# Designing a nanobody against an acyl carrier protein

Our target was an acyl carrier protein from Micrococcaceae.

Target sequence: MDNNLTSFQLLQSLLIERMSIDSDEIIPKASLRDDLGMDSLDALELVAGLDEDLGIKLSEEHLANLYTVQDVVHYIDRARAGDI

Starting nanobody: QVQLQESGGGLVQAGGSLRLSCAASGNISRIKVVGWYRQAPGKERELVASIDRLGDTNYADSVKGRFTISRDNAKNTVYLQMNSLKPEDTAVYYCAAAKKFPPSGVRLRESDVDYWGQGTQVTVSS

The predicted pose of the binder on its target:
Amino acid sequence: MDNNLTSFQLLQSLLIERMSIDSDEIIPKASLRDDLGMDSLDALELVAGLDEDLGIKLSEEHLANLYTVQDVVHYIDRARAGDI
Amino acid sequence: QVQLQESGGGLVQAGGSLRLSCAASGNISRIKVVGWYRQAPGKERELVASIDRLGDTNYADSVKGRFTISRDNAKNTVYLQMNSLKPEDTAVYYCAAAKKFPPSGVRLRESDVDYWGQGTQVTVSS
Repeated sequence: MDNNLTSFQLLQSLLIERMSIDSDEIIPKASLRDDLGMDSLDALELVAGLDEDLGIKLSEEHLANLYTVQDVVHYIDRARAGDI
Repeated sequence: QVQLQESGGGLVQAGGSLRLSCAASGNISRIKVVGWYRQAPGKERELVASIDRLGDTNYADSVKGRFTISRDNAKNTVYLQMNSLKPEDTAVYYCAAAKKFPPSGVRLRESDVDYWGQGTQVTVSS
């Protein structure tokens, strides 16, 4: 993984490549459920992708509190900084 | 970028059966909901049945117990098995697909549909 990529860019790649979400829909305020139309299989794929691609563990409990693209970006930022 | 092609329509006597197929040009396993709509002459299009990726289904009350929707991801196809057909089932049947999981869940609204097939005629004679 290129360490020069922003957390937004890392998440964007994951959403596009693993879940086939259109790139123009991936904006910070977009709701994962209501705007991106993620279902429960997508939620599992997001958890798997964060682990496999970025080495970031995300429990289902924590995922339930992440509602927007920006919420996930912030979580990734905290993980990369060692804060979680 | 997904194209849907219906087949299996035709003329059948009341009490008979037909199986409609909806073949997709793309990978249907990434489509969140697939459904069948029908439109009889002079009537609004109505949702008949829909299925999501988990296999959860929704049926119109008028077809419950008679129609079964299923999907086969390996064949990139969704089926509508129609049993105990009635003259009032006569309509053009359309395959419909949504890329996003709708706010209403597996119940597919027309506004949520991203891809439509061209339709296949089902005619049930008495």

Every structure and outcome here was computed, not measured.

## 1. R30Y/F101S

We began in CDR1 and CDR3, numbering each chain sequentially. The binder's Arg30 hydrogen-bonded to the backbone of target Arg18, while Phe101 lay against Arg33 and Asp39 and made backbone hydrogen bonds to Arg33 and Gly37.

Predicted affinity fell. Tyr30 found Met19 and Ser20, but Ser101 kept only the Gly37 bond, and binder Lys32 stopped packing against Asp39. Serine was probably too small to replace the ring.

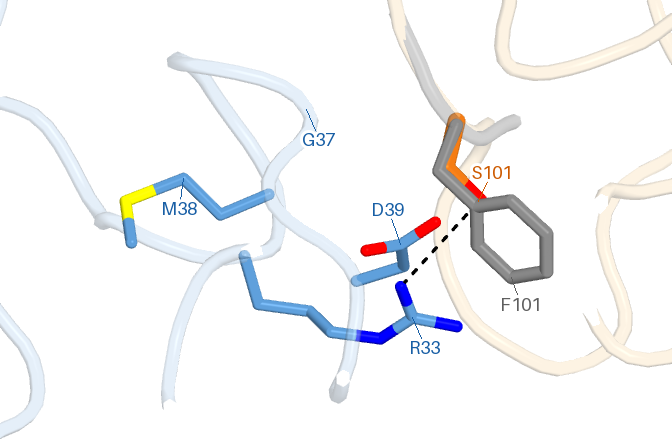
F101S beside target Arg33, Gly37, Met38 and Asp39, with the old side chain gray, the new one orange and the target blue. These views use one predicted model apiece and draw its polar contacts as dashes; the text follows the consensus of the predictions, so the two can differ.

## 2. S29L/K32R

In CDR1, Ser29 had no lasting contact, while Lys32 touched target Asp39 and formed a salt bridge with Asp42.

The modelled interaction got stronger, making this the incumbent. Leu29 grazed Met19 and Ser20. Arg32 kept the salt bridge and hydrogen-bonded to Met19's backbone, plausibly because its broad guanidinium group can serve two partners.

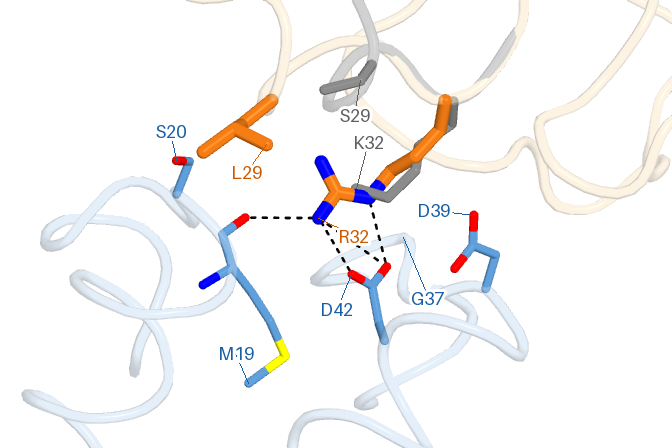
S29L/K32R near target Met19, Ser20, Gly37, Asp39 and Asp42.

## 3. R53Q/F101Y/P103A

Now consider CDR2, where Arg53 paired with target Asp39 and Asp42 and leaned on Leu41. In CDR3, Phe101 covered Arg33 and Asp39, and Pro103 brushed Arg33.

This design came out far behind in the prediction, with no reliable placement on the target. Glutamine cannot form salt bridges, a possible cause, though three substitutions came together.

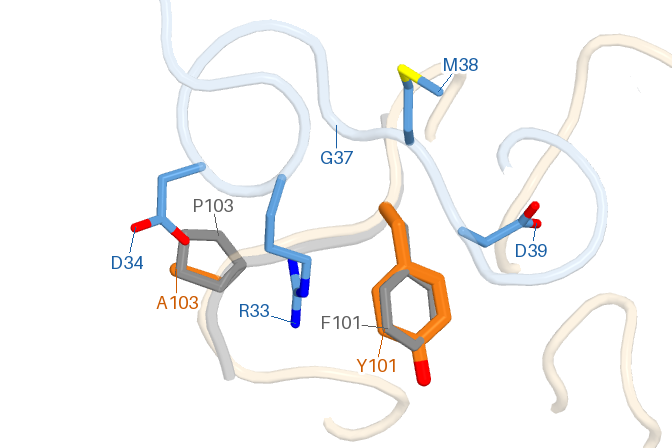
F101Y/P103A, overlaid on the incumbent's pose, near target Arg33, Asp34, Gly37, Met38 and Asp39.

## 4. R30S/L54F

In the incumbent, Arg30 formed a salt bridge with target Asp22, and CDR2's Leu54 rested against Leu41.

Predicted affinity dropped sharply, and the binding arrangement became uncertain. The lost charge or a ring crowding Leu41 might have been responsible.

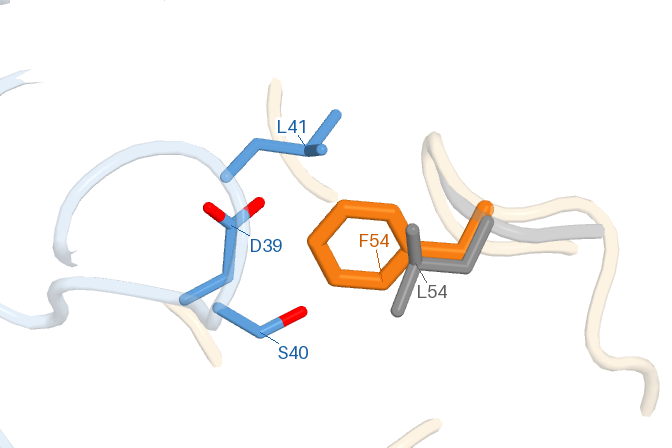
L54F, overlaid on the incumbent's pose, near target Asp39, Ser40 and Leu41.

## 5. R30K/D56S/F101R

These substitutions replaced Arg30, the partner of target Asp22; Asp56, which had no steady partner; and Phe101, which lay over Arg33 and Asp39.

They were predicted to destabilize the complex. Lys30 touched Ser20 instead of Asp22, and Ser56 remained free. Arg101 kept the packing and bonded to Met38's backbone, but brought positive charge close to Arg33. That repulsion may explain why binder Pro102 lost its hydrogen bond to Arg33.

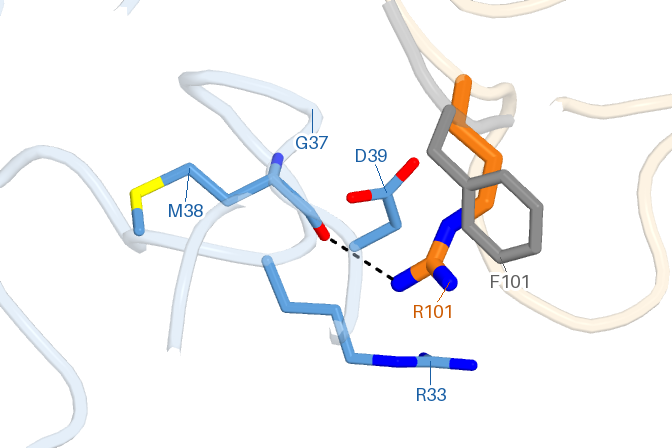
F101R near target Arg33, Gly37, Met38 and Asp39.

## 6. L29H/L54H

Here two leucines became histidines: Leu29, which skimmed target Met19 and Ser20, and Leu54, which met Leu41.

The modelled interaction got much weaker, leaving no trustworthy structure. A polar ring may be a poor partner for Leu41, but we could not separate the two substitutions.

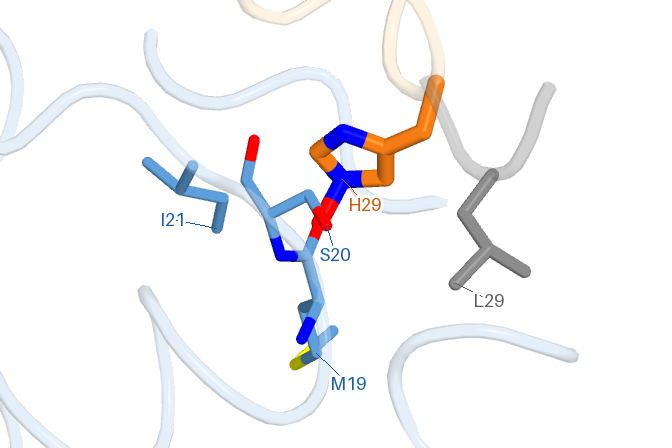
L29H near target Met19, Ser20 and Ile21.

## 7. R30N

This substitution exchanged Arg30, and its salt bridge to target Asp22, for a short, neutral amide.

Predicted affinity rose, and we had a new incumbent. Asn30 packed against Ser20 and hydrogen-bonded to it, while binder Lys99 gained a bond to Ser20's backbone. Since Lys99 already paired with Asp22, a second positive charge there may have been dispensable.

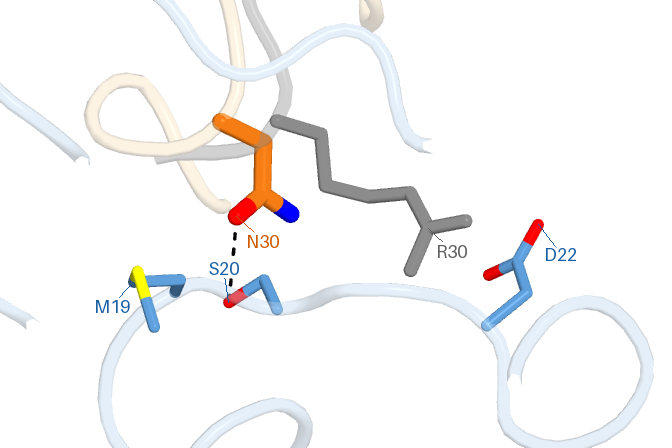
R30N near target Met19, Ser20 and Asp22.

## 8. R53Q/L54I/F101E

Recall that Arg53 held target Asp39 and Asp42, Leu54 touched Leu41, and Phe101 lay along Arg33, Gly37 and Asp39.

The prediction put this design far behind and could not place it with confidence. Removing a positive charge and adding a negative one near those aspartates was probably unfavorable.

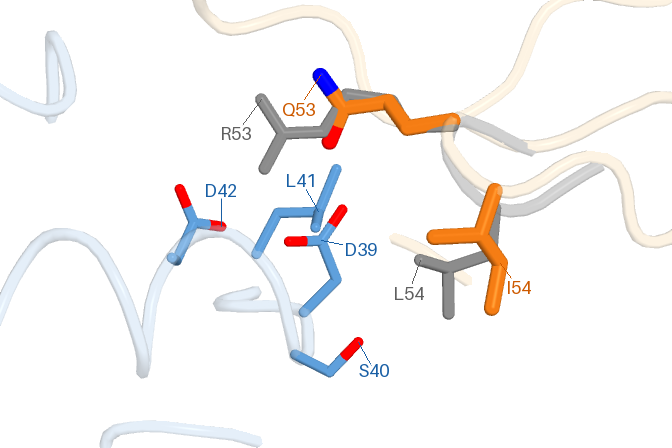
R53Q/L54I, overlaid on the incumbent's pose, near target Asp39, Ser40, Leu41 and Asp42.

## 9. N27S/F101K/P103Q

CDR1's Asn27 had no stable contact. Phe101 spanned target Arg33, Gly37 and Asp39, and Pro103 just reached Arg33.

Predicted affinity fell steeply, and no dependable complex emerged. Lysine might have repelled Arg33, and losing proline might have loosened CDR3.

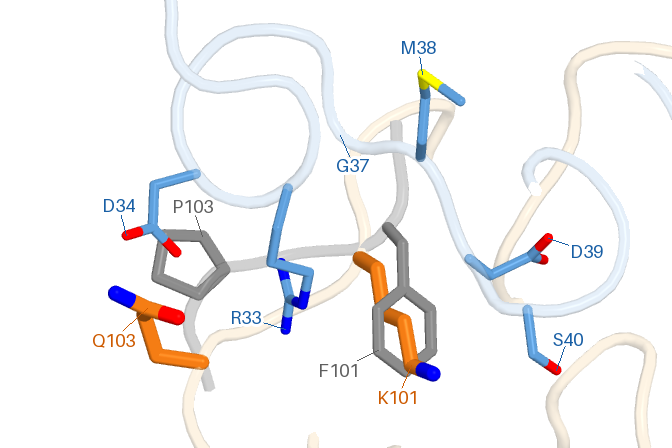
F101K/P103Q, overlaid on the incumbent's pose, near target Arg33, Asp34 and Gly37 through Ser40.

## 10. I31V/R32K/F101R

Ile31 made no persistent contact, Arg32 linked target Met19 and Asp42, and Phe101 sat against Arg33, Gly37 and Asp39.

This combination was predicted to destabilize the complex severely, leaving its geometry unresolved. Lys32 and Arg101 had each appeared in a well-defined complex, so perhaps their costs added up.

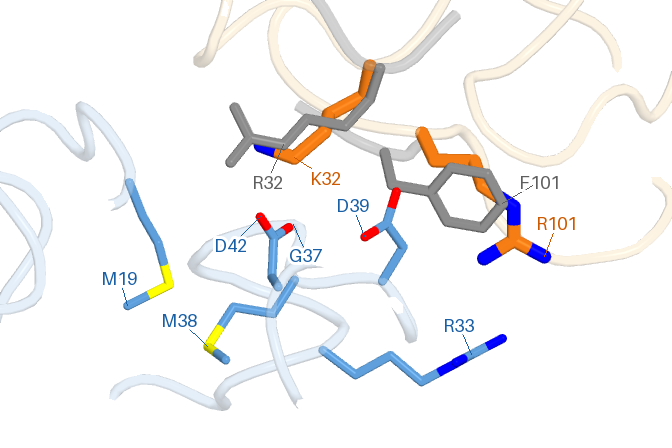
R32K/F101R near target Met19, Arg33, Gly37, Met38, Asp39 and Asp42.

## 11. N30S/R32K/F101R

The same substitutions at Arg32 and Phe101 now accompanied one at Asn30, which hydrogen-bonded to target Ser20.

Again the modelled interaction got far weaker, without a credible arrangement. That cast suspicion on the shared pair, though on neither member individually.

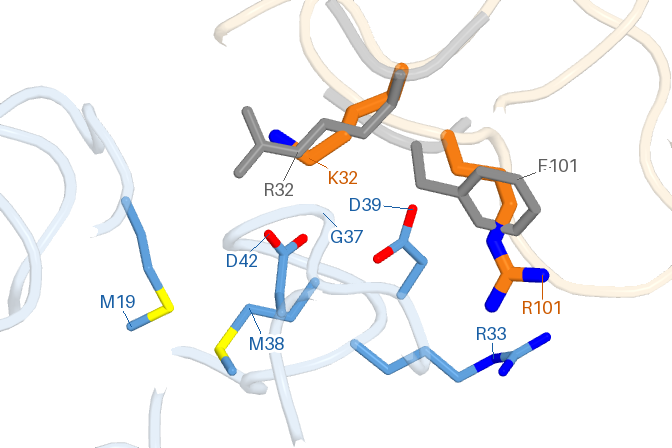
R32K/F101R near target Met19, Arg33, Gly37, Met38, Asp39 and Asp42.

## 12. L54I/V106T/D114A

Leu54 packed against target Leu41, while Val106 and Asp114 in CDR3 had no steady partners on the target.

This design came out ahead in the prediction and became the incumbent. Ile54 still met Leu41, and Thr106 and Ala114 stayed clear. Asn30 lost its packing against Ser20 but kept its hydrogen bond, and binder Asn27 now bonded to Ser20 too. The contacts did not clearly explain the gain, although shedding a negative charge might have helped against this acidic target.

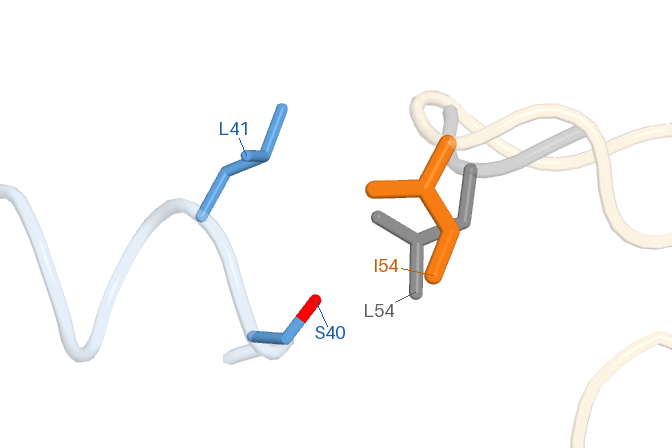
L54I near target Ser40 and Leu41.

## 13. L29Q

Leu29 only lightly touched target Arg18, Met19 and Ser20.

With glutamine there, predicted affinity fell. Gln29 held no contact, binder Asn27 lost its bond to Ser20, and Phe101 lost both packing and hydrogen bonding with Arg33. Leucine may therefore have helped to seat the whole binder.

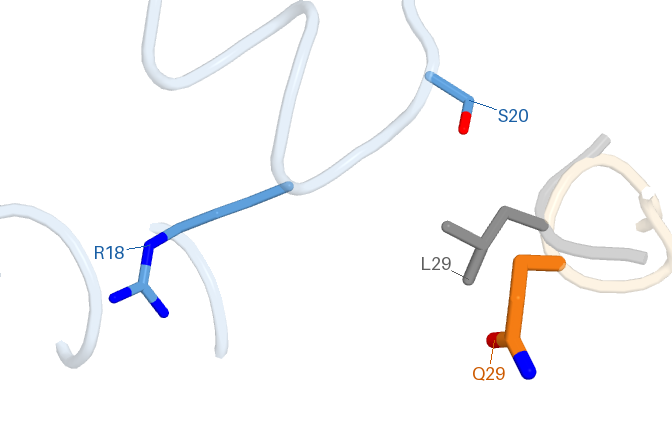
L29Q near target Arg18 and Ser20.

## 14. I54V

This substitution trimmed one carbon from Ile54, which lay against target Leu41.

Predicted affinity was essentially unchanged, so the incumbent stayed. Val54 kept the contact, suggesting that a smaller aliphatic side chain sufficed.

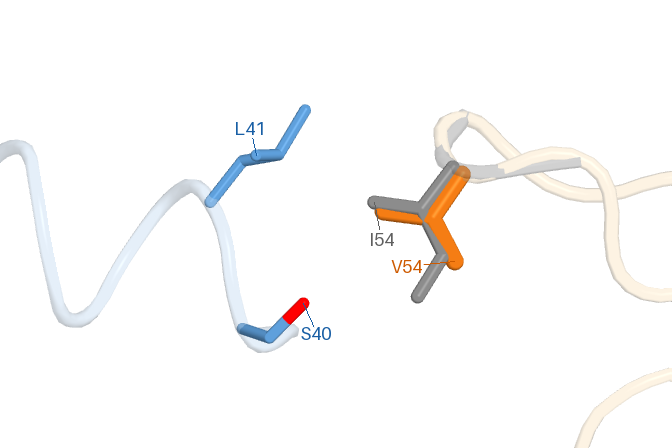
I54V near target Ser40 and Leu41.

## 15. N27G/R53L/F101T

Asn27 bonded to target Ser20, Arg53 engaged Asp39, Asp42 and Leu41, and Phe101 covered Arg33 and Asp39.

The modelled interaction weakened greatly, and the nanobody's position became unclear. Leucine could not supply Arg53's salt bridges, and threonine offered little of the ring's surface, so several losses probably combined.

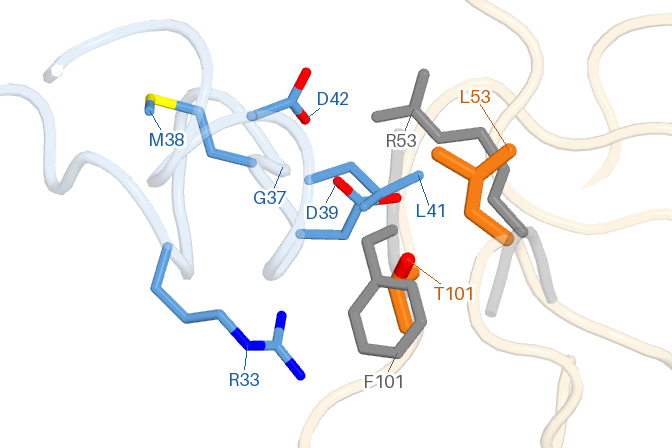
R53L/F101T, overlaid on the incumbent's pose, near target Arg33, Gly37, Met38, Asp39, Leu41 and Asp42.

## 16. R32K/K100R/F101L

Arg32 bridged target Met19 and Asp42, and Phe101 rested on Arg33 and Asp39. Its neighbor Lys100 paired with Glu25, bonded to Asp35's backbone and packed along Leu36 and Gly37.

The design came out far behind in the prediction, with no convincing placement. Charge was conserved, so side-chain shape and hydrogen-bond geometry probably mattered.

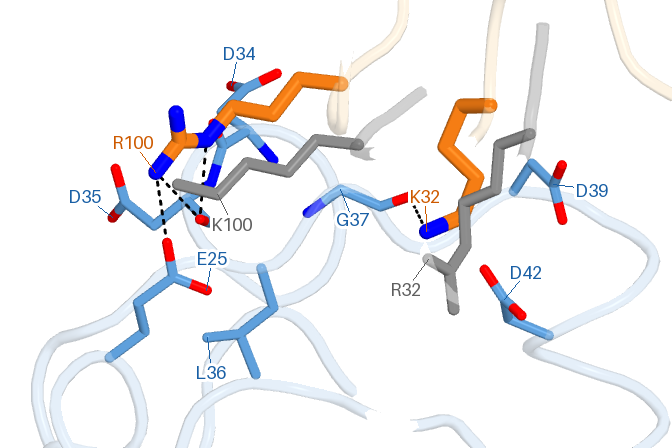
R32K/K100R near target Glu25, Asp34 through Gly37, Asp39 and Asp42.

## What this target wants

The best was design 12, carrying S29L/R30N/K32R/L54I/V106T/D114A. It came out far ahead of the start in the prediction, with a confidently modelled interface.

Final nanobody: QVQLQESGGGLVQAGGSLRLSCAASGNILNIRVVGWYRQAPGKERELVASIDRIGDTNYADSVKGRFTISRDNAKNTVYLQMNSLKPEDTAVYYCAAAKKFPPSGTRLRESDVAYWGQGTQVTVSS

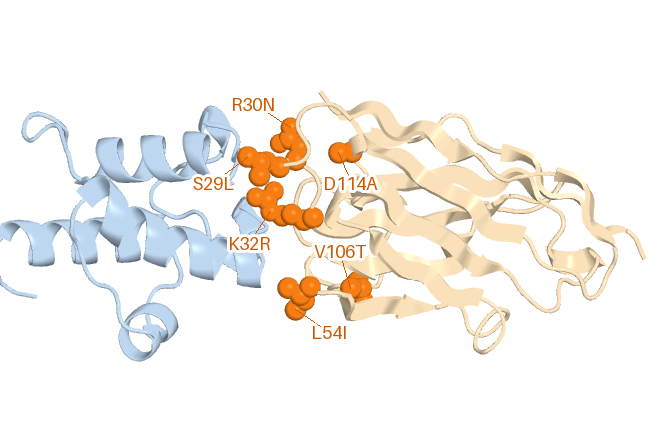
The final complex, with the target pale blue, the binder pale orange and side chains that differ from the start as orange spheres.

So what did the predictions favor? First, positive side chains facing the target's acids: Arg32 at Asp42, Arg53 at Asp39 and Asp42, Lys99 at Asp22 and Lys100 at Glu25. Near target Ser20 they preferred neutral hydrogen bonding, from Asn27 and Asn30, with leucine rather than glutamine at binder position 29. Opposite target Leu41, isoleucine and valine served about equally at position 54. In CDR3, they favored Phe101 over target Arg33 and Asp39, with backbone hydrogen bonds from Phe101 and Pro102 securing the loop.

They disfavored every design that replaced Phe101, neutralized Arg53, restored Lys32 or put a ring at position 54. Those substitutions always came with others, however, so their individual costs remained uncertain.